# Mutating a nanobody against a YlxR domain-containing protein

A methionine in a helix near the C-terminus of the target, a YlxR domain-containing protein from Sebaldella, meets leucines from each binding loop of the starting nanobody. All structures and binding effects described here come from computational prediction, not from measurement.

Target sequence: MPERMCMICKKRSEKQNLFRFSSVDGRYLYDKKQKIQSRGFYLCDNPACLNALSKHKKVKVEADELIKILNVLKKKNKDILDILKTMRGSENLVYGMEENMEAMKKGRVKLIVVPADIKKNHMIELETLCERHKVKKIVTGKREDLEKIFERNLNIVGIMNKRAIEGIMKKLEVTDEST

Starting nanobody: EVQLLESGGGLVQAGDSLRLSCAASGRTAQILLMGWFRQAPGKEREFVAAINLLLDKTYYADSVKGRFTISRDNAKNTVYLQMNSLKPEDTAIYYCAANELTLRPIGLRPESYDYWGQGTQVTVSS

A model of the two together, with the target as the first chain:
Amino acid sequence: MPERMCMICKKRSEKQNLFRFSSVDGRYLYDKKQKIQSRGFYLCDNPACLNALSKHKKVKVEADELIKILNVLKKKNKDILDILKTMRGSENLVYGMEENMEAMKKGRVKLIVVPADIKKNHMIELETLCERHKVKKIVTGKREDLEKIFERNLNIVGIMNKRAIEGIMKKLEVTDEST
Amino acid sequence: EVQLLESGGGLVQAGDSLRLSCAASGRTAQILLMGWFRQAPGKEREFVAAINLLLDKTYYADSVKGRFTISRDNAKNTVYLQMNSLKPEDTAIYYCAANELTLRPIGLRPESYDYWGQGTQVTVSS
Repeated sequence: MPERMCMICKKRSEKQNLFRFSSVDGRYLYDKKQKIQSRGFYLCDNPACLNALSKHKKVKVEADELIKILNVLKKKNKDILDILKTMRGSENLVYGMEENMEAMKKGRVKLIVVPADIKKNHMIELETLCERHKVKKIVTGKREDLEKIFERNLNIVGIMNKRAIEGIMKKLEVTDEST
Repeated sequence: EVQLLESGGGLVQAGDSLRLSCAASGRTAQILLMGWFRQAPGKEREFVAAINLLLDKTYYADSVKGRFTISRDNAKNTVYLQMNSLKPEDTAIYYCAANELTLRPIGLRPESYDYWGQGTQVTVSS
């Protein structure tokens, strides 16, 4: 698959990992299926890039189209947080960075949820352990969202329960073009 | 970052079996779906089978259900496609493909896959 560059942050990714906007009748529209044969550009899923696009001096995208992207990002974040909230107080979760690092080493955690505003040094440490122990990570939300849900100071949540992982994966999966 | 290498293709007769392998190397921890597509001459690339590496859930195209089985060896970062009861219409270049866990929509269409192998030819004669 060809690579494309996010117009804002300039990072390169495969085009299917980017939001595409295509020019139709002189306006840029969100091209969900990336099949419109016209001029366009790509945007990554970083909310900071969406915010910068909304204020871009040269490229004008109407608010309605920007709201479509915002809603996609917020809906997936909310869905994941809602699932985590329903598991509050259960034995299915591991709370905190130190506890999750130990659980990953023991093979008890296969998926972690990491807030997007986690400190860089913590992310580097987590990514090293995730690679070593084959742990998947979801980067979404903010630290305060997790702290509010779990009513404690908290930076990451690990998930041990297979059914909980299945629930999260269902919220992330999109079947074919009918969706 | 991730490289995929297919092997196991070849020429066989209708009714025979063949096993394809795809080895992943590089930074593989975030690979979520890994699987196979095929492309016959003059046709579009089509989905064959995939496995979700977090859940071990498998997916098959209707045309191969019951005949093909996808599996994996987690220790070797390798996915296998066991192809039984091969038919001439299974003749194609078979491509290994993989994607990473993201918040973006995850599907079985080629557009959802980040990494692709170079392909291995499977030819089924009458």

Residues are numbered sequentially along each chain, not by an antibody scheme. The methionine is target M169, and against it lie binder L32 in CDR1, L54 and L55 in CDR2, and L101 in CDR3. CDR1 also hydrogen-bonds to target E131 and K136, while CDR3 reaches target N17, K76 and the C-terminal stretch around V174.

## Design 1: Y59T

Y59T in CDR2 leaves predicted binding about the same and is not kept. The tyrosine hydrogen-bonds to target E173, whereas the shorter threonine makes no lasting contact. That bond therefore appears to contribute little.

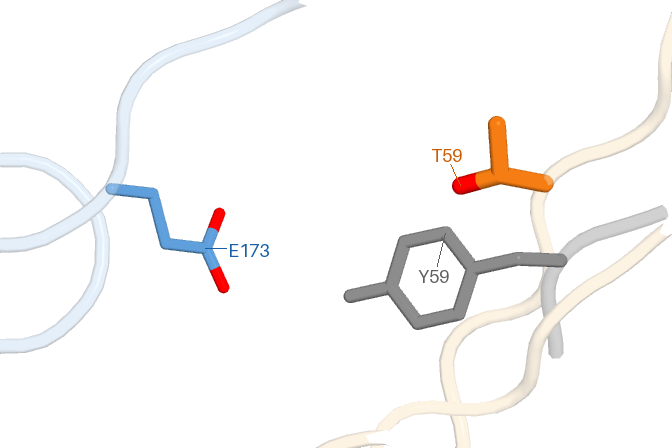
Y59T beside target E173, with the old side chain gray, the new one orange and target residues blue. The close-ups each come from a single predicted structure, whose polar contacts are dashed; the discussion ignores those that don't recur across predictions.

## Design 2: E111F/S112A

E111F/S112A in CDR3 comes out level in the prediction, so the starting design stays. Binder E111 only grazes target M1, Q16 and K35, and F111 rests against target E14. A112 gives up the serine's faint contact with target Q16. Binder R104 also ends up near target K11, and repulsion between these positive charges may offset the new packing.

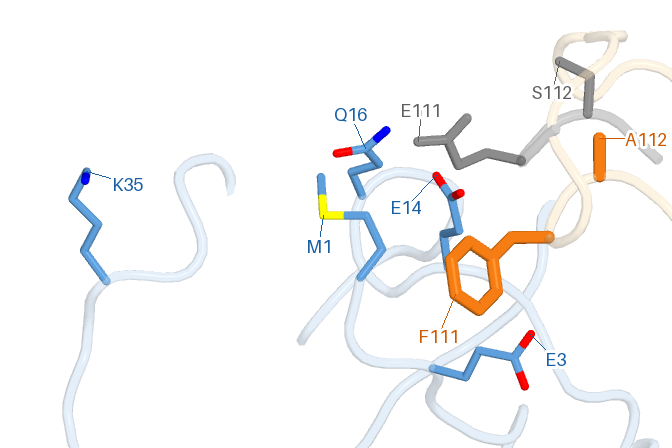
E111F/S112A with target M1, E3, E14, Q16 and K35.

## Design 3: Q30N

Q30N in CDR1 is predicted to strengthen binding and gives the best design so far. Glutamine hydrogen-bonds to the backbone of target V135 and K137 and lies against K136. Asparagine keeps only the bond to K137. The shorter amide may fit this strand with less strain, but the contacts alone do not explain the gain.

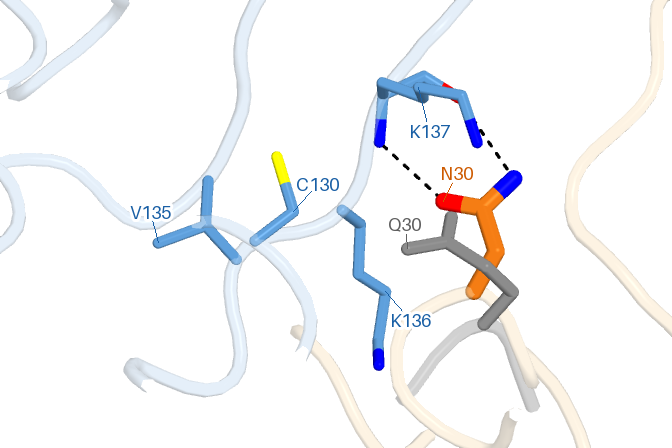
Q30N with target C130, V135, K136 and K137.

## Design 4: R104Q/G107T/L108G/E111D

The CDR3 set R104Q/G107T/L108G/E111D falls far behind the Q30N design in the prediction. Binder R104 bonds to the backbone of target N17 and packs among N17, L18, F19 and D45, while binder E111 engages target Q16. These contacts disappear, as do the light ones that binder G107 and L108 make with the target's tail. The nanobody shifts, and its L54, D114 and W116 also lose contacts. Removing the long arginine is a plausible cause, though it is not tested alone.

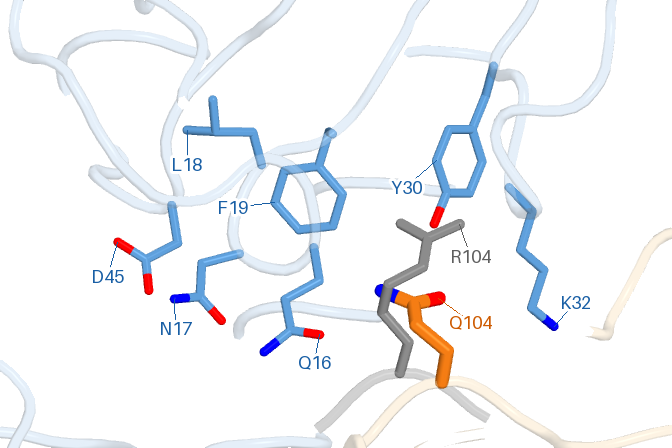
R104Q with target Q16, N17, L18, F19 and D45.

## Design 5: E100F/E111D

The predicted effect of E100F/E111D in CDR3 is positive, and both mutations join Q30N in the best design so far. Binder E100 has no stable partner, but F100 packs against target E14. Binder D111 trades the glutamate's contacts with target Q16 for a salt bridge to target K33. Elsewhere, binder D114 moves from target N17 to Q16, binder Y115 gains target M1, and binder R104 lets go of target N17 and D45. Either removing an acid near E14 or forming the salt bridge could explain the gain.

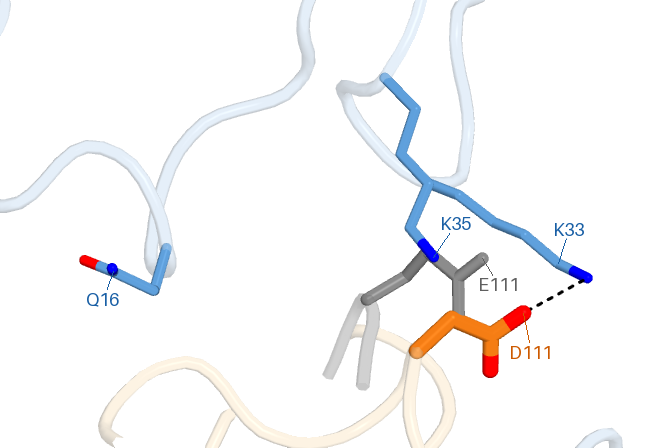
E111D with target Q16, K33 and K35.

## Design 6: G107T

G107T in CDR3 is predicted to weaken binding and is dropped. Glycine makes no lasting contact, and threonine only brushes target E177. Binder T28 gains a hydrogen bond to target E131 and binder R109 meets target T179, so the contacts do not account for the loss.

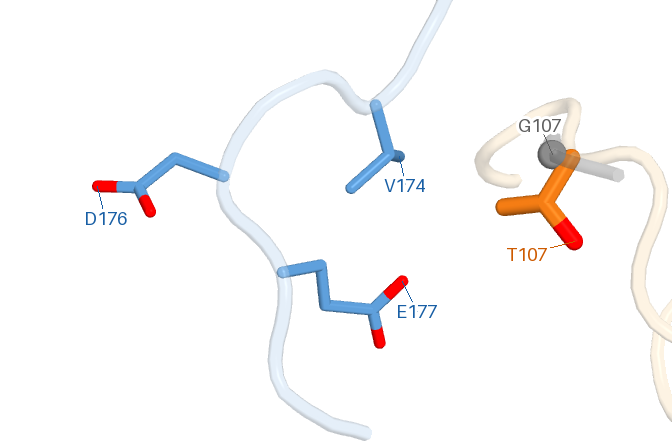
G107T with target V174, D176 and E177.

## Design 7: R109H/Y115S

R109H/Y115S in CDR3 comes out behind in the prediction. H109 loses the arginine's marginal contact with target T179, and the small S115 no longer reaches target M1 as the tyrosine does. Binder D114 leaves target Q16, although binder L103 gains target T140. Lost aromatic packing may be the cost, but the two mutations are not separated.

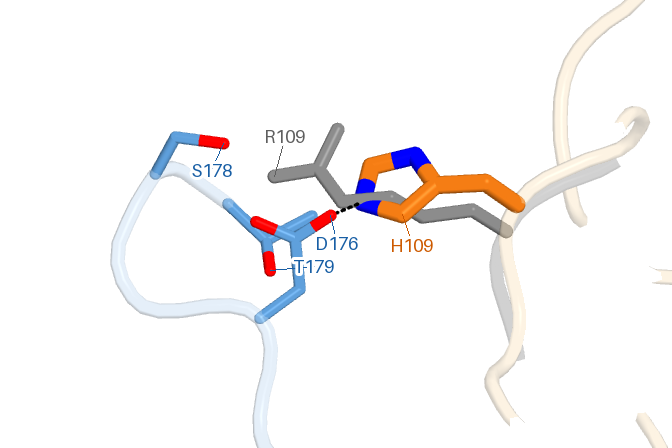
R109H with target D176, S178 and T179.

## Design 8: I106W/R109Y

I106W/R109Y in CDR3 has a negative predicted effect. Where binder I106 skims target L172 and E173, W106 packs against both and pairs its backbone with that of target V174. Binder Y109 exchanges a faint contact with target T179 for packing on E177. The added contacts leave the outcome unexplained, and neither mutation is kept.

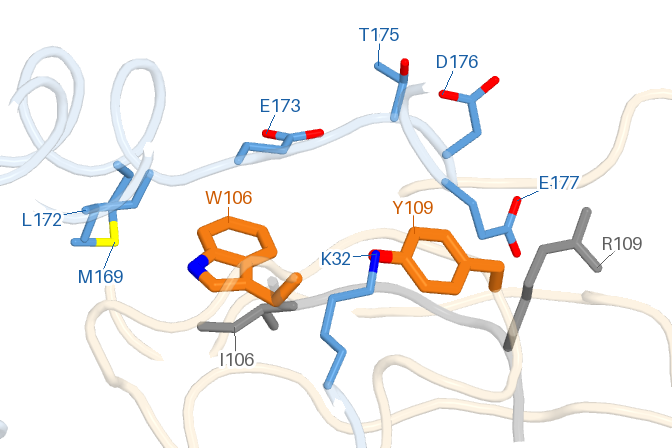
I106W/R109Y with target L172, E173, T175 and E177.

## Design 9: L55F

L55F in CDR2 is predicted to weaken binding sharply. Leucine fits against target I165, E166 and M169 on one face of a helix. Phenylalanine keeps E166 and M169 but touches K162 in place of I165, and binder D111 loses its packing on target K33. A flat, rigid ring probably cannot settle where the branched leucine does, suggesting that shape matters here as well as hydrophobicity.

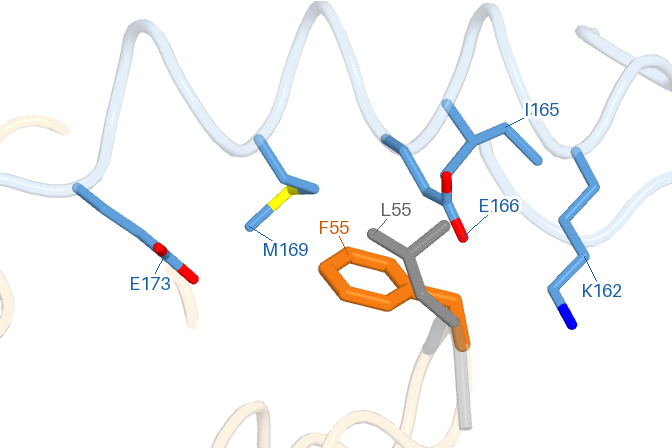
L55F with target K162, I165, E166 and M169.

## Design 10: L101W/T102S/R104Y/D114L

With L101W/T102S/R104Y/D114L in CDR3, the predicted effect is strongly negative, and no reliable binding pose emerges. In the best design so far, binder L101 rests on target I138 and M169, binder R104 and D114 engage target Q16, and binder T102 makes only glancing contacts. Tryptophan may overfill the leucine's hydrophobic site, but losing the arginine's hydrogen bond could matter too.

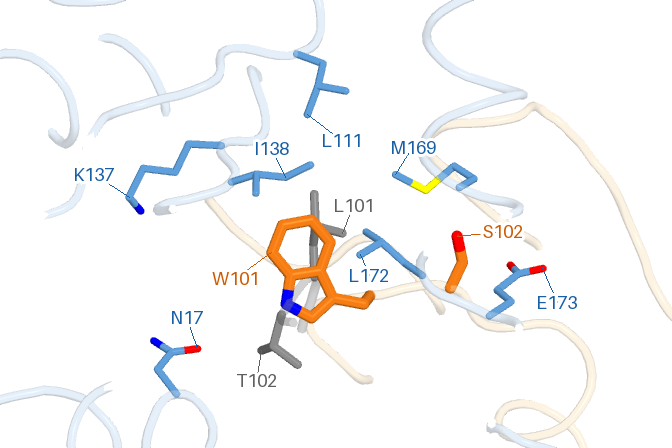
L101W/T102S laid onto the earlier design's pose, with target N17, I138, M169 and L172.

## Design 11: P105T

P105T in CDR3 comes out far behind in the prediction. The proline lightly touches target K32, K76 and L172, and the threonine variant cannot be placed with confidence. Such slight contacts do not explain the loss. With its present neighbours, the loop may rely on proline to restrain its backbone.

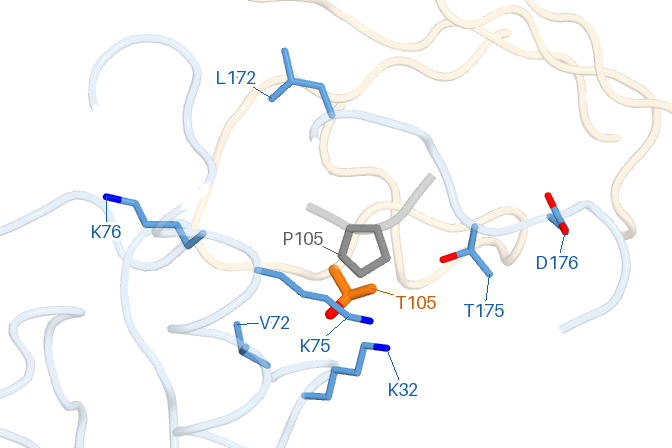
P105T with target K32, K76, L172 and T175.

## Design 12: I106K

Weaker binding is predicted for I106K in CDR3. Isoleucine sits loosely by target L172 and E173, while lysine packs against target V174 and forms a backbone hydrogen bond with T175. Binder D111 meanwhile loses its packing on target K33, so the new arrangement may cost the loop its fit elsewhere.

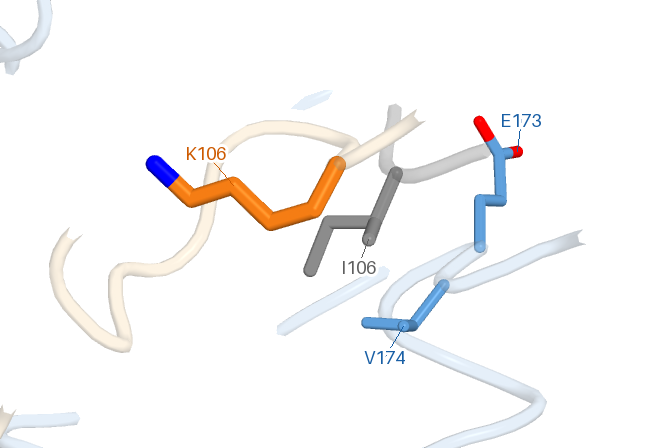
I106K with target E173 and V174.

## Design 13: T28H/L103Y

T28H/L103Y is predicted to weaken binding greatly, leaving the pose uncertain. Before mutation, binder T28 in CDR1 bonds through its backbone to target E131. Binder L103 in CDR3 packs against target L73 and K76, with a backbone bond to the latter. Larger rings could disturb either anchor, and the pair does not reveal which.

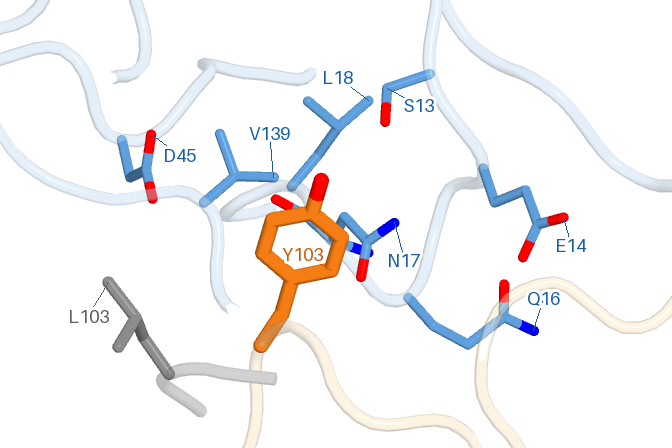
L103Y overlaid on the earlier design's pose, with target E14, Q16, N17 and V139.

## Design 14: A29F

A29F in CDR1 carries a large negative predicted effect. Phenylalanine retains alanine's backbone bonds to target E131 and K136 and extends its packing from E131 to E127, C130 and K137. CDR3 gains contacts with the target's C-terminal stretch, but binder L103 loses its bond to target K76, and binder D114 and Y115 leave target Q16 and M1. Accommodating the ring seems to compromise other parts of the interface.

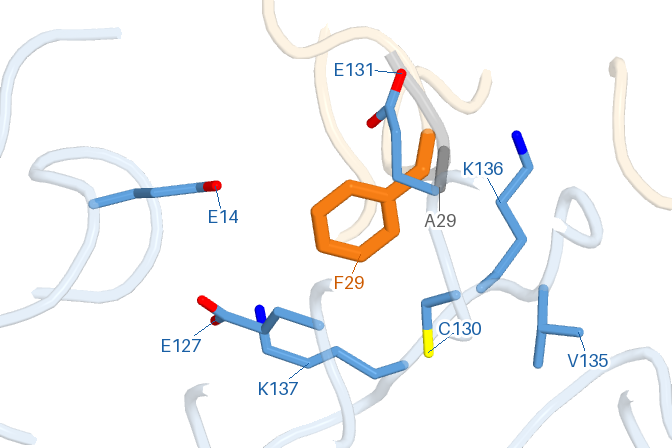
A29F with target E127, C130, E131, K136 and K137.

## Design 15: N52Y/L55N/I106F/G107F

The prediction puts N52Y/L55N/I106F/G107F far behind, with no dependable pose. Binder N52 in CDR2 and I106 and G107 in CDR3 have little or no target contact to lose, but binder L55 covers target I165, E166 and M169. A polar asparagine probably suits that largely hydrophobic patch poorly, and the new rings may add crowding.

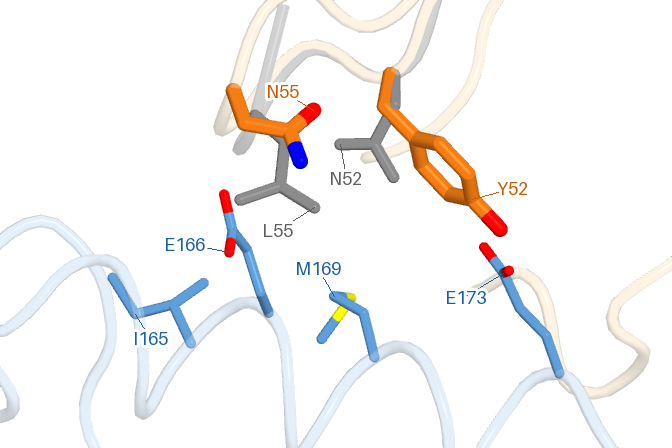
N52Y/L55N placed on the earlier design's pose, with target I165, E166, M169 and E173.

## Design 16: N52Q/N99R/P105T/G107T

N52Q/N99R/P105T/G107T comes out ahead of design 5 in the prediction and becomes the best design so far. In CDR2, the longer Q52 hydrogen-bonds to target E173, which asparagine only grazes. In CDR3, T105 replaces proline's loose contacts with a hydrogen bond to target K76 and packing on V174. Binder R99 and T107, at previously unengaged positions, brush target N17 and V174, respectively. Binder I106 gains a backbone bond to target L172, binder Y59 meets target T175, and binder L103 shifts its packing from target K76 to T140.

P105T and G107T each weaken predicted binding alone, so their effects appear to depend on the accompanying mutations. No single member can be credited with the gain.

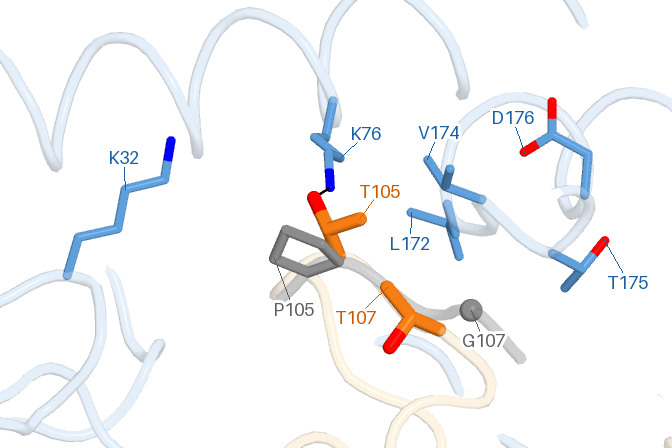
P105T/G107T with target K76, L172, V174 and T175.

## Design 17: G26I/I31T/R104L/L108F

G26I/I31T/R104L/L108F is predicted to weaken binding severely and yields no trustworthy pose. In CDR1 of design 16, G26 skims target E131 and the I31 backbone bonds to target K136. In CDR3, R104 bonds to the backbone of target Q16 and lies against Q16 and N17, while binder L108 rests on target T175. Leucine cannot supply arginine's side-chain hydrogen bond, which is one possible cause among the four mutations.

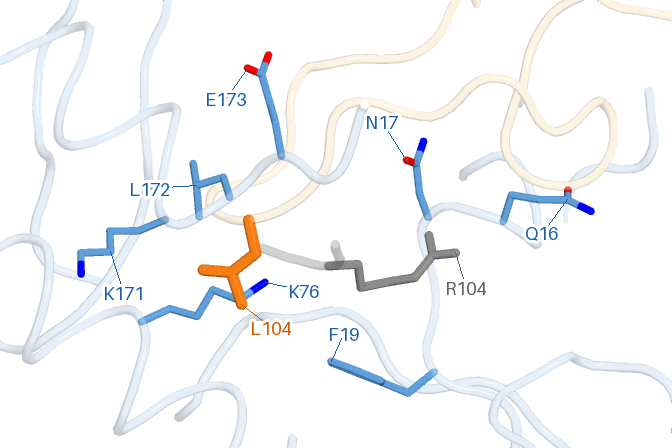
R104L superimposed on the earlier design's pose, with target Q16, N17 and F19.

## The resulting nanobody

Design 16 is the best overall, carrying Q30N/N52Q/N99R/E100F/P105T/G107T/E111D. It comes out far ahead of the starting nanobody in the prediction, and its interface is modelled with confidence. The contacts that binder F100 and D111 make in design 5 are no longer evident, and binder D114 and Y115 now lie against target E14.

Final sequence: EVQLLESGGGLVQAGDSLRLSCAASGRTANILLMGWFRQAPGKEREFVAAIQLLLDKTYYADSVKGRFTISRDNAKNTVYLQMNSLKPEDTAIYYCAARFLTLRTITLRPDSYDYWGQGTQVTVSS

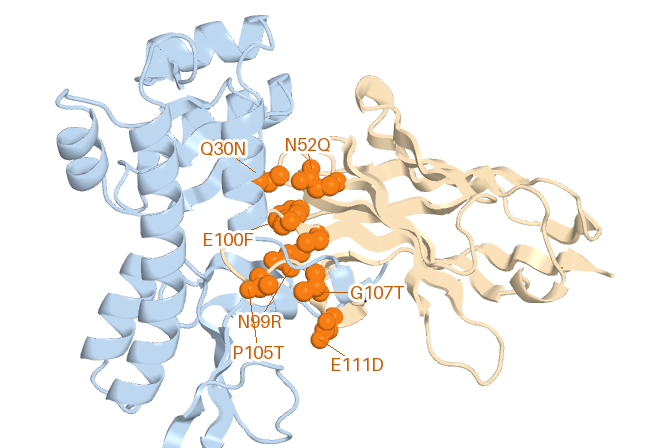
The whole final complex, with the target pale blue, the binder pale orange and side chains that differ from the start as orange spheres.

## What this target wants from a binder

The predictions favor aliphatic side chains around target M169, I165 and I138, supplied by binder L32, L54, L55 and L101. The direct evidence is at position 55, where leucine is strongly preferred to phenylalanine. In CDR1 they favor compact residues, A29 and N30, within a stretch that hydrogen-bonds to target E131, K136 and K137, largely through its backbone.

Around this core, the favored design places hydrogen-bonding side chains at binder Q52, R104 and T105, facing target E173, Q16 and K76, respectively. The backbone of binder L103 also holds target K76, and that of binder I106 pairs with target L172 and V174. Every design that replaces R104 falls far behind in the prediction, though always with other mutations present.

The predictions disfavor aromatic bulk at binder positions 29 and 55, lysine at 106, and the tested combinations that put rings at 101, 103 or 106. More contacts do not necessarily mean stronger predicted binding, and mutations at binder positions 105 and 107 are best judged together with their neighbours.